The surface this antibody Fv covers on Helicobacter pylori large ribosomal subunit protein uL23 is assembled mainly from a helix and strand near the N terminus, the end of a central helix, and a loop at the C terminus. It is rich in aliphatic and aromatic side chains, with lysines and small polar residues among them.

Target sequence: MADIMDIKSILYTEKSLGLQEKGVLVVQTAQNVTKNQLKEVFKTYFGFEPLKINSLKQEGKVKRFRGKLGQRKSFKKFYVKVPEGASIAALGA

Starting design: VH: QVQLVQSGAEVKKPGASVKVSCKASGYTFTGNLIHWVRQAPGQGLEWIGYIHPKDGTTYYNQKFKNRVTMTRDTSTSTAYMELSRLRSEDTAVYYCARMYFSVENPGIMFDIWGQGTTLTVSS VL: DIQMTQSPSSLSASVGDRVTITCKASQSFSDFLKRFINWYQQKPGKAPKLLIYAASILASGVPSRFSGSGSGTDFTLTISPVQAEDFATYYCQQLVSLPFTFGAGTKLELK

Computed backbone of the complex, before any changes:
């Protein structure tokens, strides 16, 4: 069974907005998430089966906010192709 | 405008079945899950299950699994929920609702609800 | 199953008051999972209306006097100032784990 609890974020950045215009979502997950598990999550919670999922590199980044140093755990990153008619706009309409 | 319009009120005897319809308009019917929720008189909301309108696959709350069937007709943009072997405790208002995913502020919610269908089960 | 415990079950207020309604989950949610916590308003004889999603984000057309917050197990809906049209029943909802569940509701009544 797909587990929504393994999704860490759906990235919302200027770059991810450009990919959304092309029907692609950027998703960060726990390291142990497979493409098939992510497909099940999307079908269960978002109501569509992705056309294609690519997994790409992951790295924990060191970042600062207001002088505090933070380091995130490594994640898998997936690029999820949304089928036409499964609206990112109706997912966001 | 986006809306879900449900069939009218039903009165049934115990042991019978009921089929409630939910017609969608103003959006692409196959693009969103349809959920069913009920509310007994004076009570809270209880989730029944969902259907994927595109392929007809379903998931039912285990409480109803042996008595509920959800279907749809994509040519009429209509979802259906049938509840069998009715009991008096099935007396409730039955709602359909669209599940919506917000992309910019990621989240899921039931953003559009049908007006409700009142079911009365009495001898 | 995740239980959503709402309190209080009912509450009396005057127009102009600040009210807070709480919803406690039976398990803790990460910052991402709180995006699946929602609030609905329901008036007698009407369907529920989405008010807040992702714990804190106002739905389209909802006045700014409504606000949501929370993390972990504890989530709140605040109405300030209460208006005459706000007397209704409010429900929290989790869409984190199947079966999906609502709180039992909080009825806000005119004092």
């Amino acid at each position: 069974m797909a587990d929504i609890m393994d999704i860490k974020s759906i990235l919302y950045t200027e770059k991810s907005l450009g990919l959304q215009e092309k029907g692609v979502l950027v998703v960060q997950t726990a390291q142990n998430v497979t493409k098939n598990q992510l497909k099940e999550v999307f079908k269960t919670y978002f109501g569509f089966e992705p056309l294609k999922i690519n997994s790409l590199k992951q790295e924990g980044k060191v970042k600062r906010f207001r002088g505090k140093l933070g380091q995130r755990k490594s994640f898998k990153k997936f690029y999820v192709k949304v089928p036409e008619g499964a609206s990112i706009a109706a997912l966001g309409a | 405008q986006v809306q879900l319009v449900q069939s009218g009120a039903e009165v049934k005897k115990p042991g019978a079945s009921v089929k409630v319809s939910c017609k969608a308009s103003g959006y692409t019917f196959t693009g969103n899950l349809i959920h069913w929720v009920r509310q007994a008189p004076g009570q809270g909301l209880e989730w029944i299950g969902y259907i994927h309108p595109k392929d007809g696959t379903t998931y039912y709350n285990q409480k109803f699994k042996n008595r509920v069937t959800m279907t749809r007709d994509t040519s009429t943009s209509t979802a259906y929920m049938e509840l069998s072997r009715l009991r008096s405790e099935d007396t409730a208002v039955y709602y359909c609702a669209r599940m919506y995913f917000s992309v910019e502020n990621p989240g899921i919610m039931f953003d559009i609800w049908g007006q409700g269908t009142t079911l009365t089960v009495s001898s | 199953d995740i239980q959503m415990t709402q309190s209080p079950s009912s509450l009396s207020a005057s127009v102009g008051d600040r009210v807070t309604i709480t919803c406690k989950a039976s398990q803790s949610f990460s910052d991402f999972l709180k995006r699946f916590i929602n609030w609905y308003q329901q008036k007698p004889g009407k369907a529920p209306k989405l008010l807040i999603y992702a714990a804190s984000i106002l739905a389209s057309g909802v006045p700014s006097r409504f606000s949501g917050s929370g993390s972990g197990t504890d989530f709140t809906l605040t109405i300030s100032p209460v208006q005459a049209e706000d007397f209704a029943t409010y429900y929290c909802q989790q869409l984190v784990s199947l079966p999906f569940t609502f709180g039992a509701g909080t009825k806000l009544e005119l004092k």

Each trial compares a variant with the working design, the best one so far. Every structure, and every gain, loss or tie, is a computational estimate rather than a measurement. Binder residues carry H: for the heavy chain or L: for the light chain, target residues have no prefix, and numbering is sequential along each chain.

Trial 1 is H:G31Q + L:L33Y. The CDR-H1 glycine grazes G85, A86 and S87, while the CDR-L1 leucine rests on I4 and M5. The pair is predicted to bind worse. The variant cannot be placed reliably on the target, so there are no contacts to show which mutation is responsible.

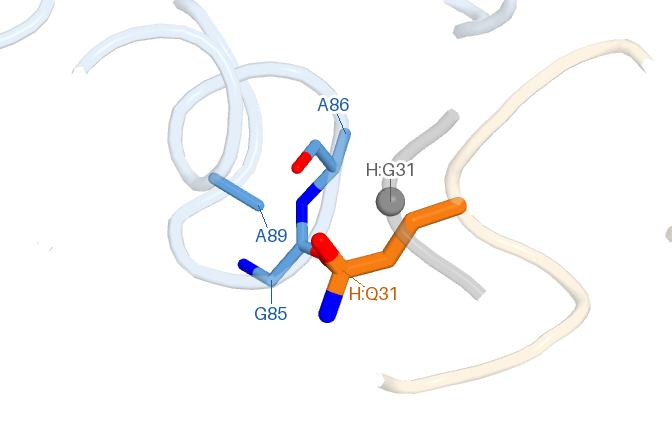
H:G31Q beside G85, A86 and A89, with the old side chain in gray, the new one in orange and target residues in blue. Here and below, any dashes link polar atoms that lie close in one sampled model; only those that persist from model to model count as bonds in the text.

Trial 2 changes only that glycine at the edge of the target's C-terminal loop, with H:G31Y. Predicted binding is about the same. The tyrosine lies against G85, A86 and A89, which suggests there is room for a ring but little reward for adding one.

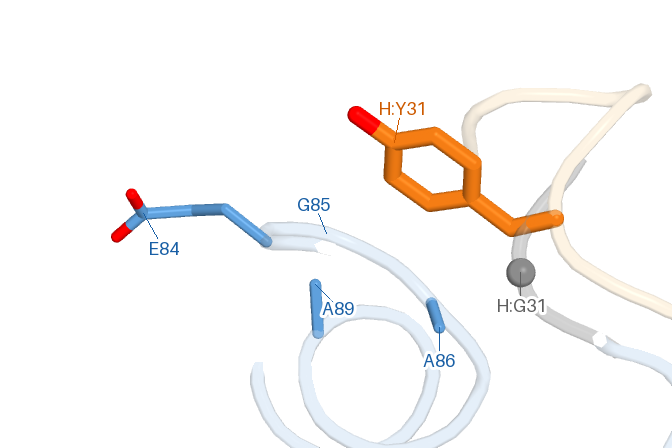
H:G31Y with target residues E84, G85, A86 and A89.

Trial 3, H:H52Y, replaces a CDR-H2 histidine that touches K43 and G47 and hydrogen bonds to the K43 backbone. The mutation is predicted to be harmless. Tyrosine keeps both neighbors, reaches F48 and bonds to the E49 backbone instead, probably an even exchange.

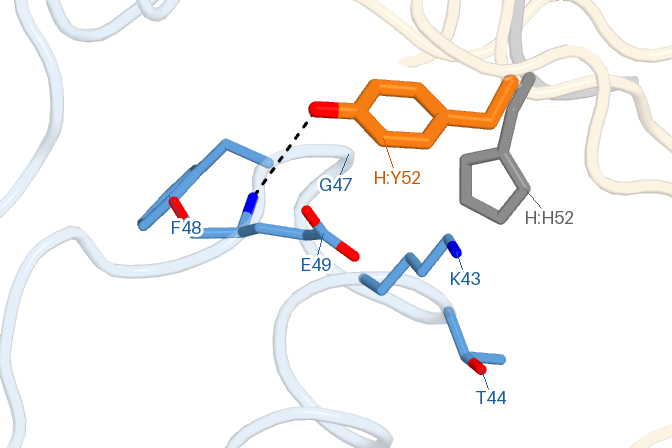
H:H52Y with target residues K43, G47, F48 and E49.

Trial 4, H:H52Y + H:E104Y, repeats that swap and also replaces a CDR-H3 glutamate that has no consistent partner on the target. It comes out level in the prediction. H:Y52 again bonds to the E49 backbone, and H:Y104 meets Y12 and L91. The added contact brings no clear advantage, and the starting sequence remains the working design.

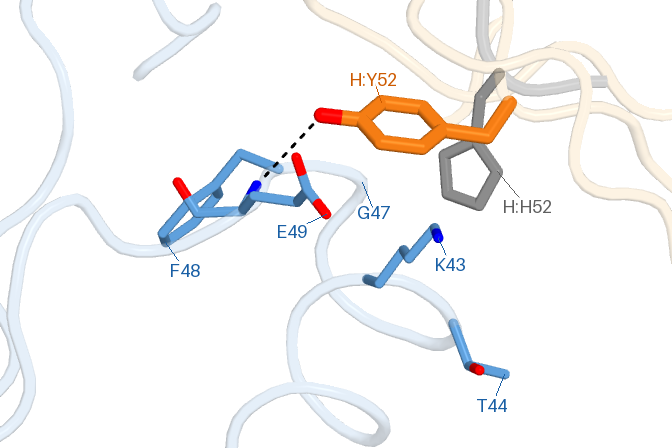
H:H52Y in trial 4, near target residues K43, F48 and E49.

Trial 5 is H:P106I, at a CDR-H3 proline that sits against I10. It is predicted to improve binding and joins the working design. Isoleucine has the same partner, so the contacts alone do not explain the gain. Its branched side chain may fit I10 more closely, or losing the proline ring may let the loop relax.

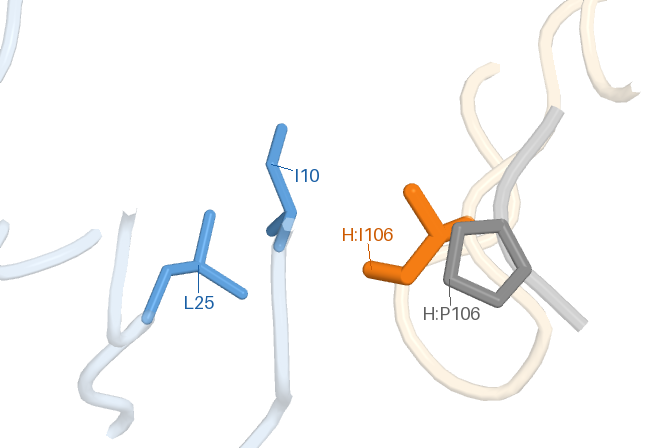
H:P106I with target residues I10 and L25.

Trial 6, L:F32E, replaces a CDR-L1 phenylalanine that lies across I7, K8, S9 and I10. Predicted binding is much weaker. Glutamate stays with K8 and S9 but loses both isoleucines. A charged carboxylate is probably a poor cover for these nonpolar side chains, even with a lysine nearby.

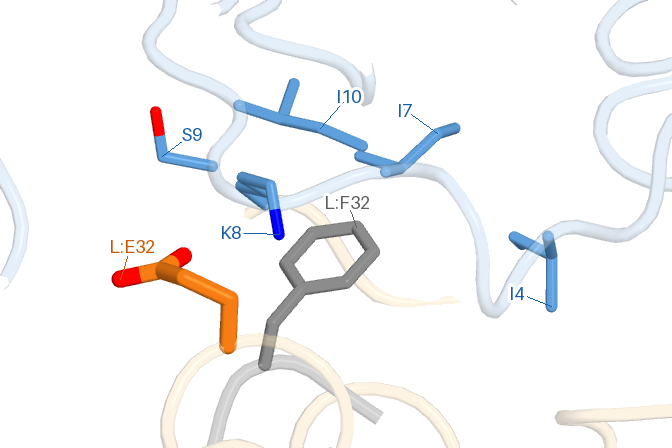
L:F32E with target residues I7, K8, S9 and I10.

Trial 7 combines H:T57D + H:Y100F. The CDR-H2 threonine only brushes K43. The CDR-H3 tyrosine contacts I88, A89 and A90 and hydrogen bonds to the A89 backbone. Predicted binding hardly moves. Aspartate forms a salt bridge with K43, while phenylalanine shifts onto S87, I88 and L91 without the hydrogen bond. From this pair alone, the effects could be either small or offsetting.

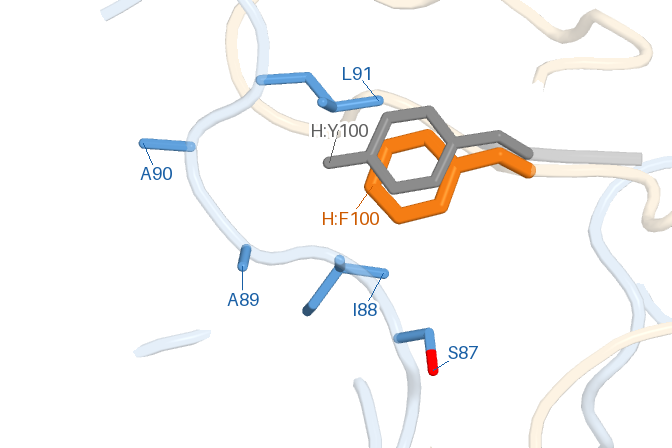
H:Y100F along the target loop from S87 to L91.

Trial 8 is H:I108L + L:L33F. The CDR-H3 isoleucine leans on Y45 and F46, and the CDR-L1 leucine on I4 and M5. This variant comes out behind in the prediction. L:F33 keeps the same partners, but H:L108 loses Y45, and the backbone of L:V96 loses its hydrogen bond to that residue. A looser hold on Y45 is a plausible cause, though neither mutation is tested alone.

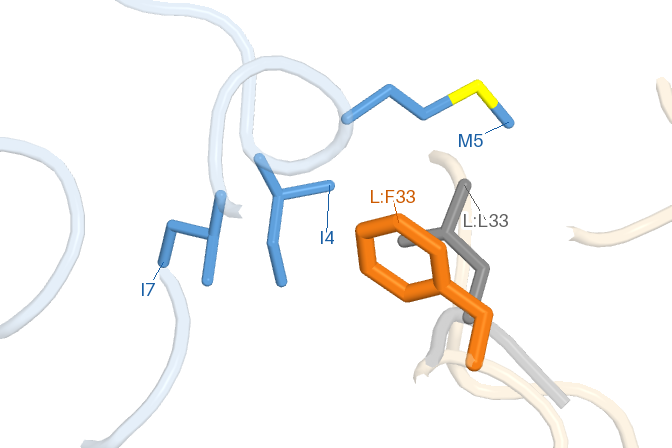
L:L33F with target residues I4, M5 and I7.

Trial 9, H:D55A + L:F32M, changes the CDR-H2 aspartate that forms a salt bridge with K43, along with the ring spanning I7 to I10. The variant is predicted to bind far worse. No dependable structure of the complex emerges, and the cost could lie in the missing charge, the missing ring or both.

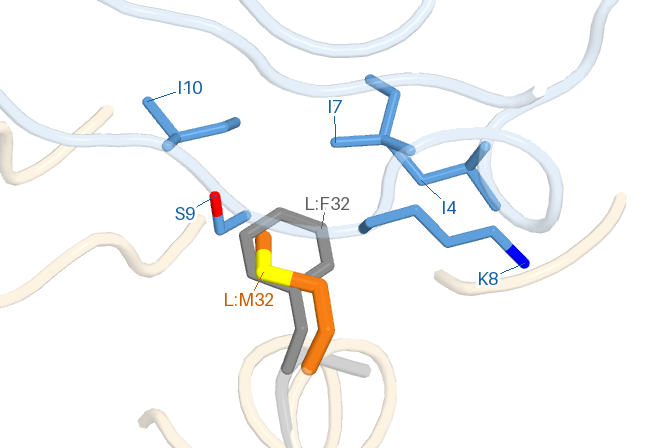
L:F32M with target residues I4 and I7 to I10.

Trial 10 is H:L33T + H:Y100F. The CDR-H1 leucine touches G47, and the tyrosine lies along I88 to A90. Together the mutations are predicted to be harmless. The smaller threonine only skims K43 and G47, and phenylalanine settles on A90 and L91. Neither the leucine's bulk nor the tyrosine's hydroxyl appears essential.

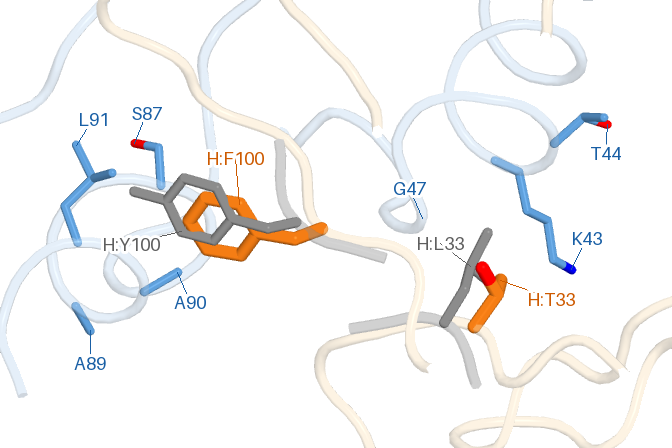
H:L33T + H:Y100F with target residues K43, G47, A90 and L91.

Trial 11, H:H52Y + L:F32I, revisits the histidine beside K43 and G47 and the phenylalanine over I7 to I10. The combination is predicted to impair binding. Tyrosine bonds to the E49 backbone as before, while isoleucine keeps I7 and I10 but gives up K8 and S9. L:V96 also loses M5 and Y45. Since H:H52Y is neutral in the starting design, L:F32I is the likelier cause, suggesting that hydrophobicity cannot replace the reach of a flat ring.

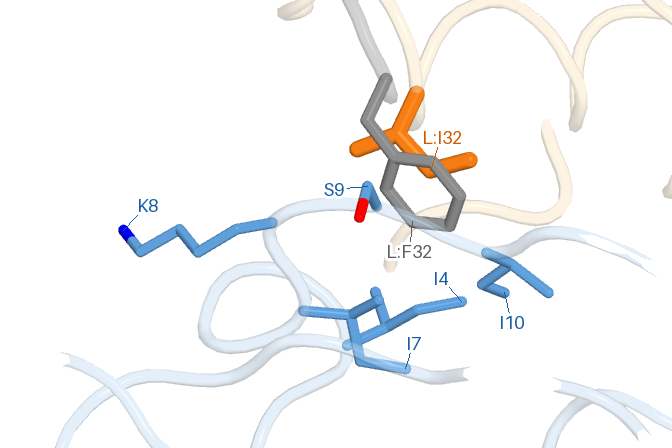
L:F32I with target residues I7, K8, S9 and I10.

Trial 12 makes H:Y100F alone, at the tyrosine that contacts I88 to A90 and bonds to the A89 backbone. Predicted binding is essentially unchanged. Phenylalanine rests on A90 and L91, so the hydrogen bond seems dispensable while a ring still meets this loop.

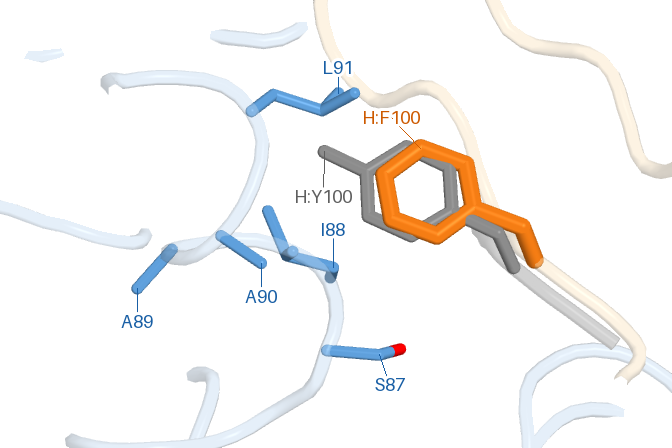
H:Y100F with target residues I88, A89, A90 and L91.

Trial 13 isolates H:T57D, at the threonine just within reach of K43. The prediction is a tie. The salt bridge forms again, but H:D55 already pairs with that lysine, and another carboxylate may gain little over staying in water. The working design still carries only H:P106I.

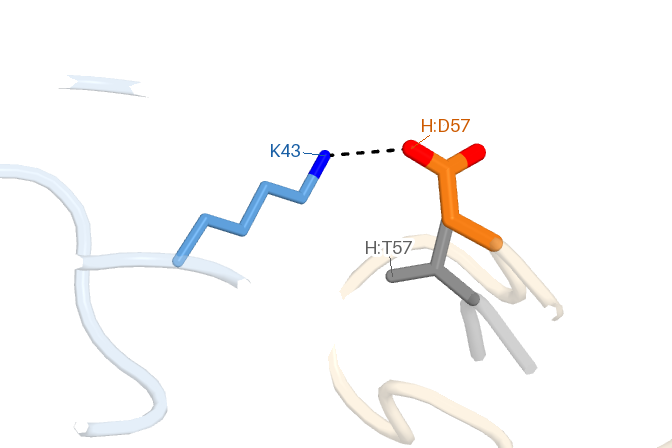
H:T57D beside target residue K43.

Trial 14 is H:R98L + L:F100W. The arginine at the base of CDR-H3 makes no lasting contact with the target, and the CDR-L3 phenylalanine sits against Y45. The pair is predicted to bind better, and both mutations are carried forward. The leucine also stays clear of the target and the tryptophan only grazes Y45, so their own contacts do not explain the result. Elsewhere, H:Y50 and H:H52 gain hydrogen bonds to the T44 and K43 backbones, and H:Y59 reaches T44, which may reflect a small change in how the Fv sits.

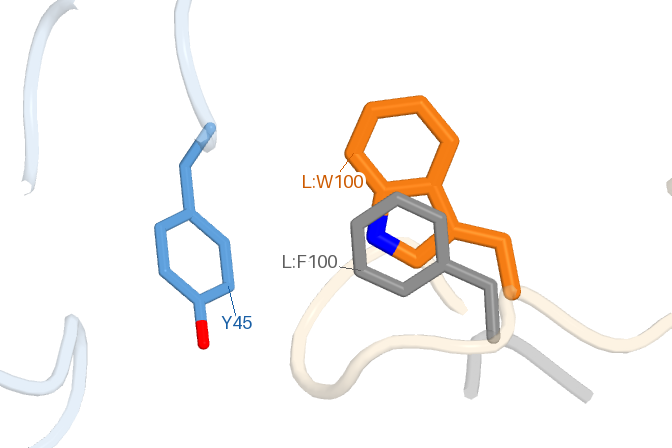
L:F100W beside target residue Y45.

Trial 15, H:M99W + H:F101D, alters two CDR-H3 residues that press on F46, with the phenylalanine also touching F48. It is predicted to be very harmful, and the binder's position becomes uncertain. Tryptophan may crowd the site, or aspartate may bring an unpaired charge to an aromatic patch, but the trial cannot separate them.

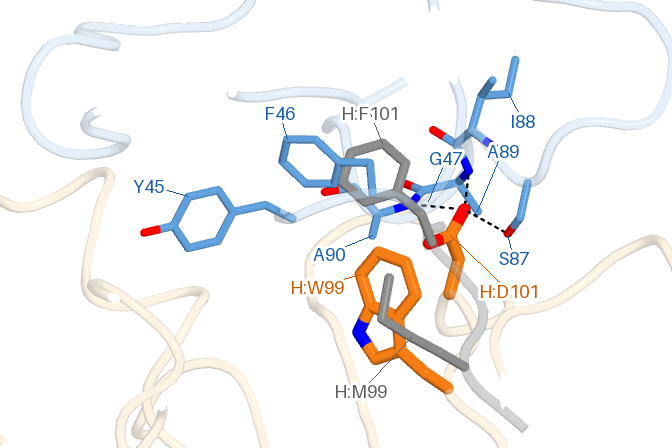
H:M99W + H:F101D with target residues Y45, F46, S87 and I88.

Trial 16 pairs H:L33T + H:E104Y. In the working design the leucine contacts G47, and the glutamate now lies against Y12. The variant comes out slightly ahead in the prediction, and both mutations are kept. Each new residue retains the old partner. Tyrosine may suit the Y12 ring better than a carboxylate does, but both mutations also appear in neutral pairs, and neither can claim this small gain.

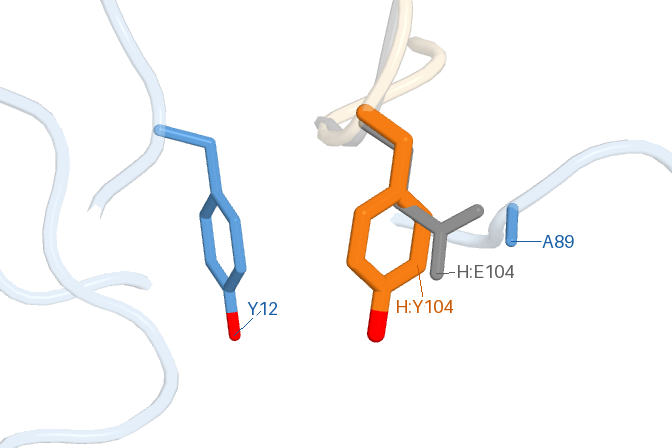
H:E104Y with target residues Y12 and A89.

Trial 17, L:W100F, restores the original CDR-L3 residue in place of the tryptophan, which by now rests against Y45. Predicted binding is weaker, so tryptophan stays. Phenylalanine scarcely reaches Y45, and contacts disappear between H:Y59 and T44, L:F36 and I4, and L:V96 and M5. The larger ring may help seat the surrounding interface. This supports a contribution from L:F100W while leaving that of H:R98L unknown.

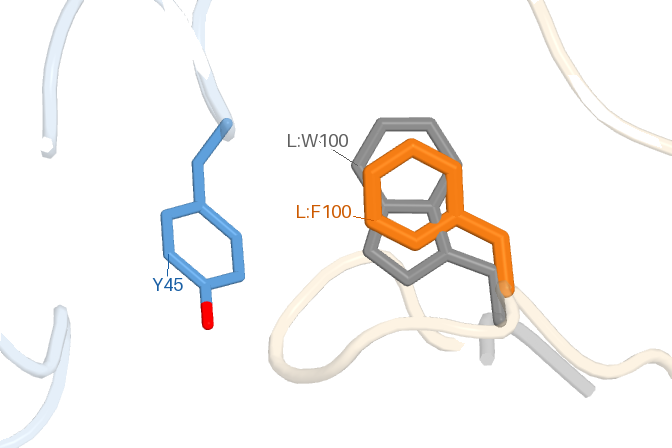
L:W100F beside target residue Y45.

The best design of the series carries H:L33T + H:R98L + H:E104Y + H:P106I + L:F100W. It is predicted to bind far better than the start, with moderate confidence in the modelled interface.

Final design: VH: QVQLVQSGAEVKKPGASVKVSCKASGYTFTGNTIHWVRQAPGQGLEWIGYIHPKDGTTYYNQKFKNRVTMTRDTSTSTAYMELSRLRSEDTAVYYCALMYFSVYNIGIMFDIWGQGTTLTVSS VL: DIQMTQSPSSLSASVGDRVTITCKASQSFSDFLKRFINWYQQKPGKAPKLLIYAASILASGVPSRFSGSGSGTDFTLTISPVQAEDFATYYCQQLVSLPWTFGAGTKLELK

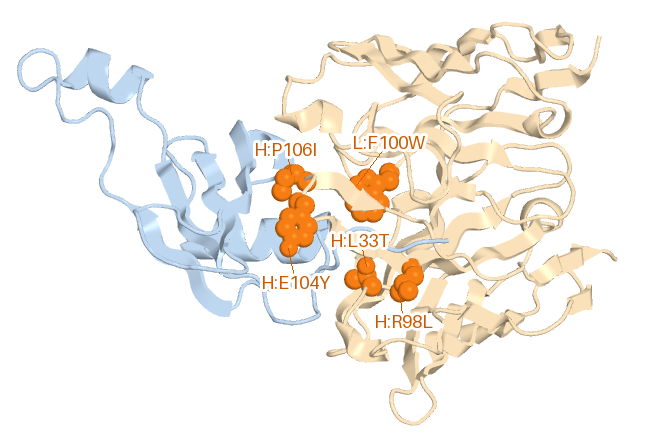
The final complex, with the target in pale blue, the binder in pale orange and side chains that differ from the start as orange spheres.

Against this target, the predictions favor well-fitted nonpolar side chains. The N-terminal segment calls for phenylalanine at L:32 across I7 to I10, and for isoleucine over proline at H:106 against I10. Around Y45 and F46, they favor tryptophan at L:100 and keeping the hydrophobic H:M99, H:F101 and H:I108. Those three, like L:L33 on I4 and M5 and the acidic H:D55 at K43, are supported only by paired mutations. Threonine at H:33 together with tyrosine at H:104, beside Y12, adds a slight predicted benefit.

There is more freedom at H:31, H:52, H:57 and H:100, where an added ring, an exchanged hydrogen bond, another salt bridge or a missing hydroxyl can leave predicted binding about the same. The clearest thing to avoid is a negative charge at L:32. The predictions also go against every other variant tried that removes that ring, against shrinking L:W100 to phenylalanine, and against bringing extra bulk and charge together to the patch around F46.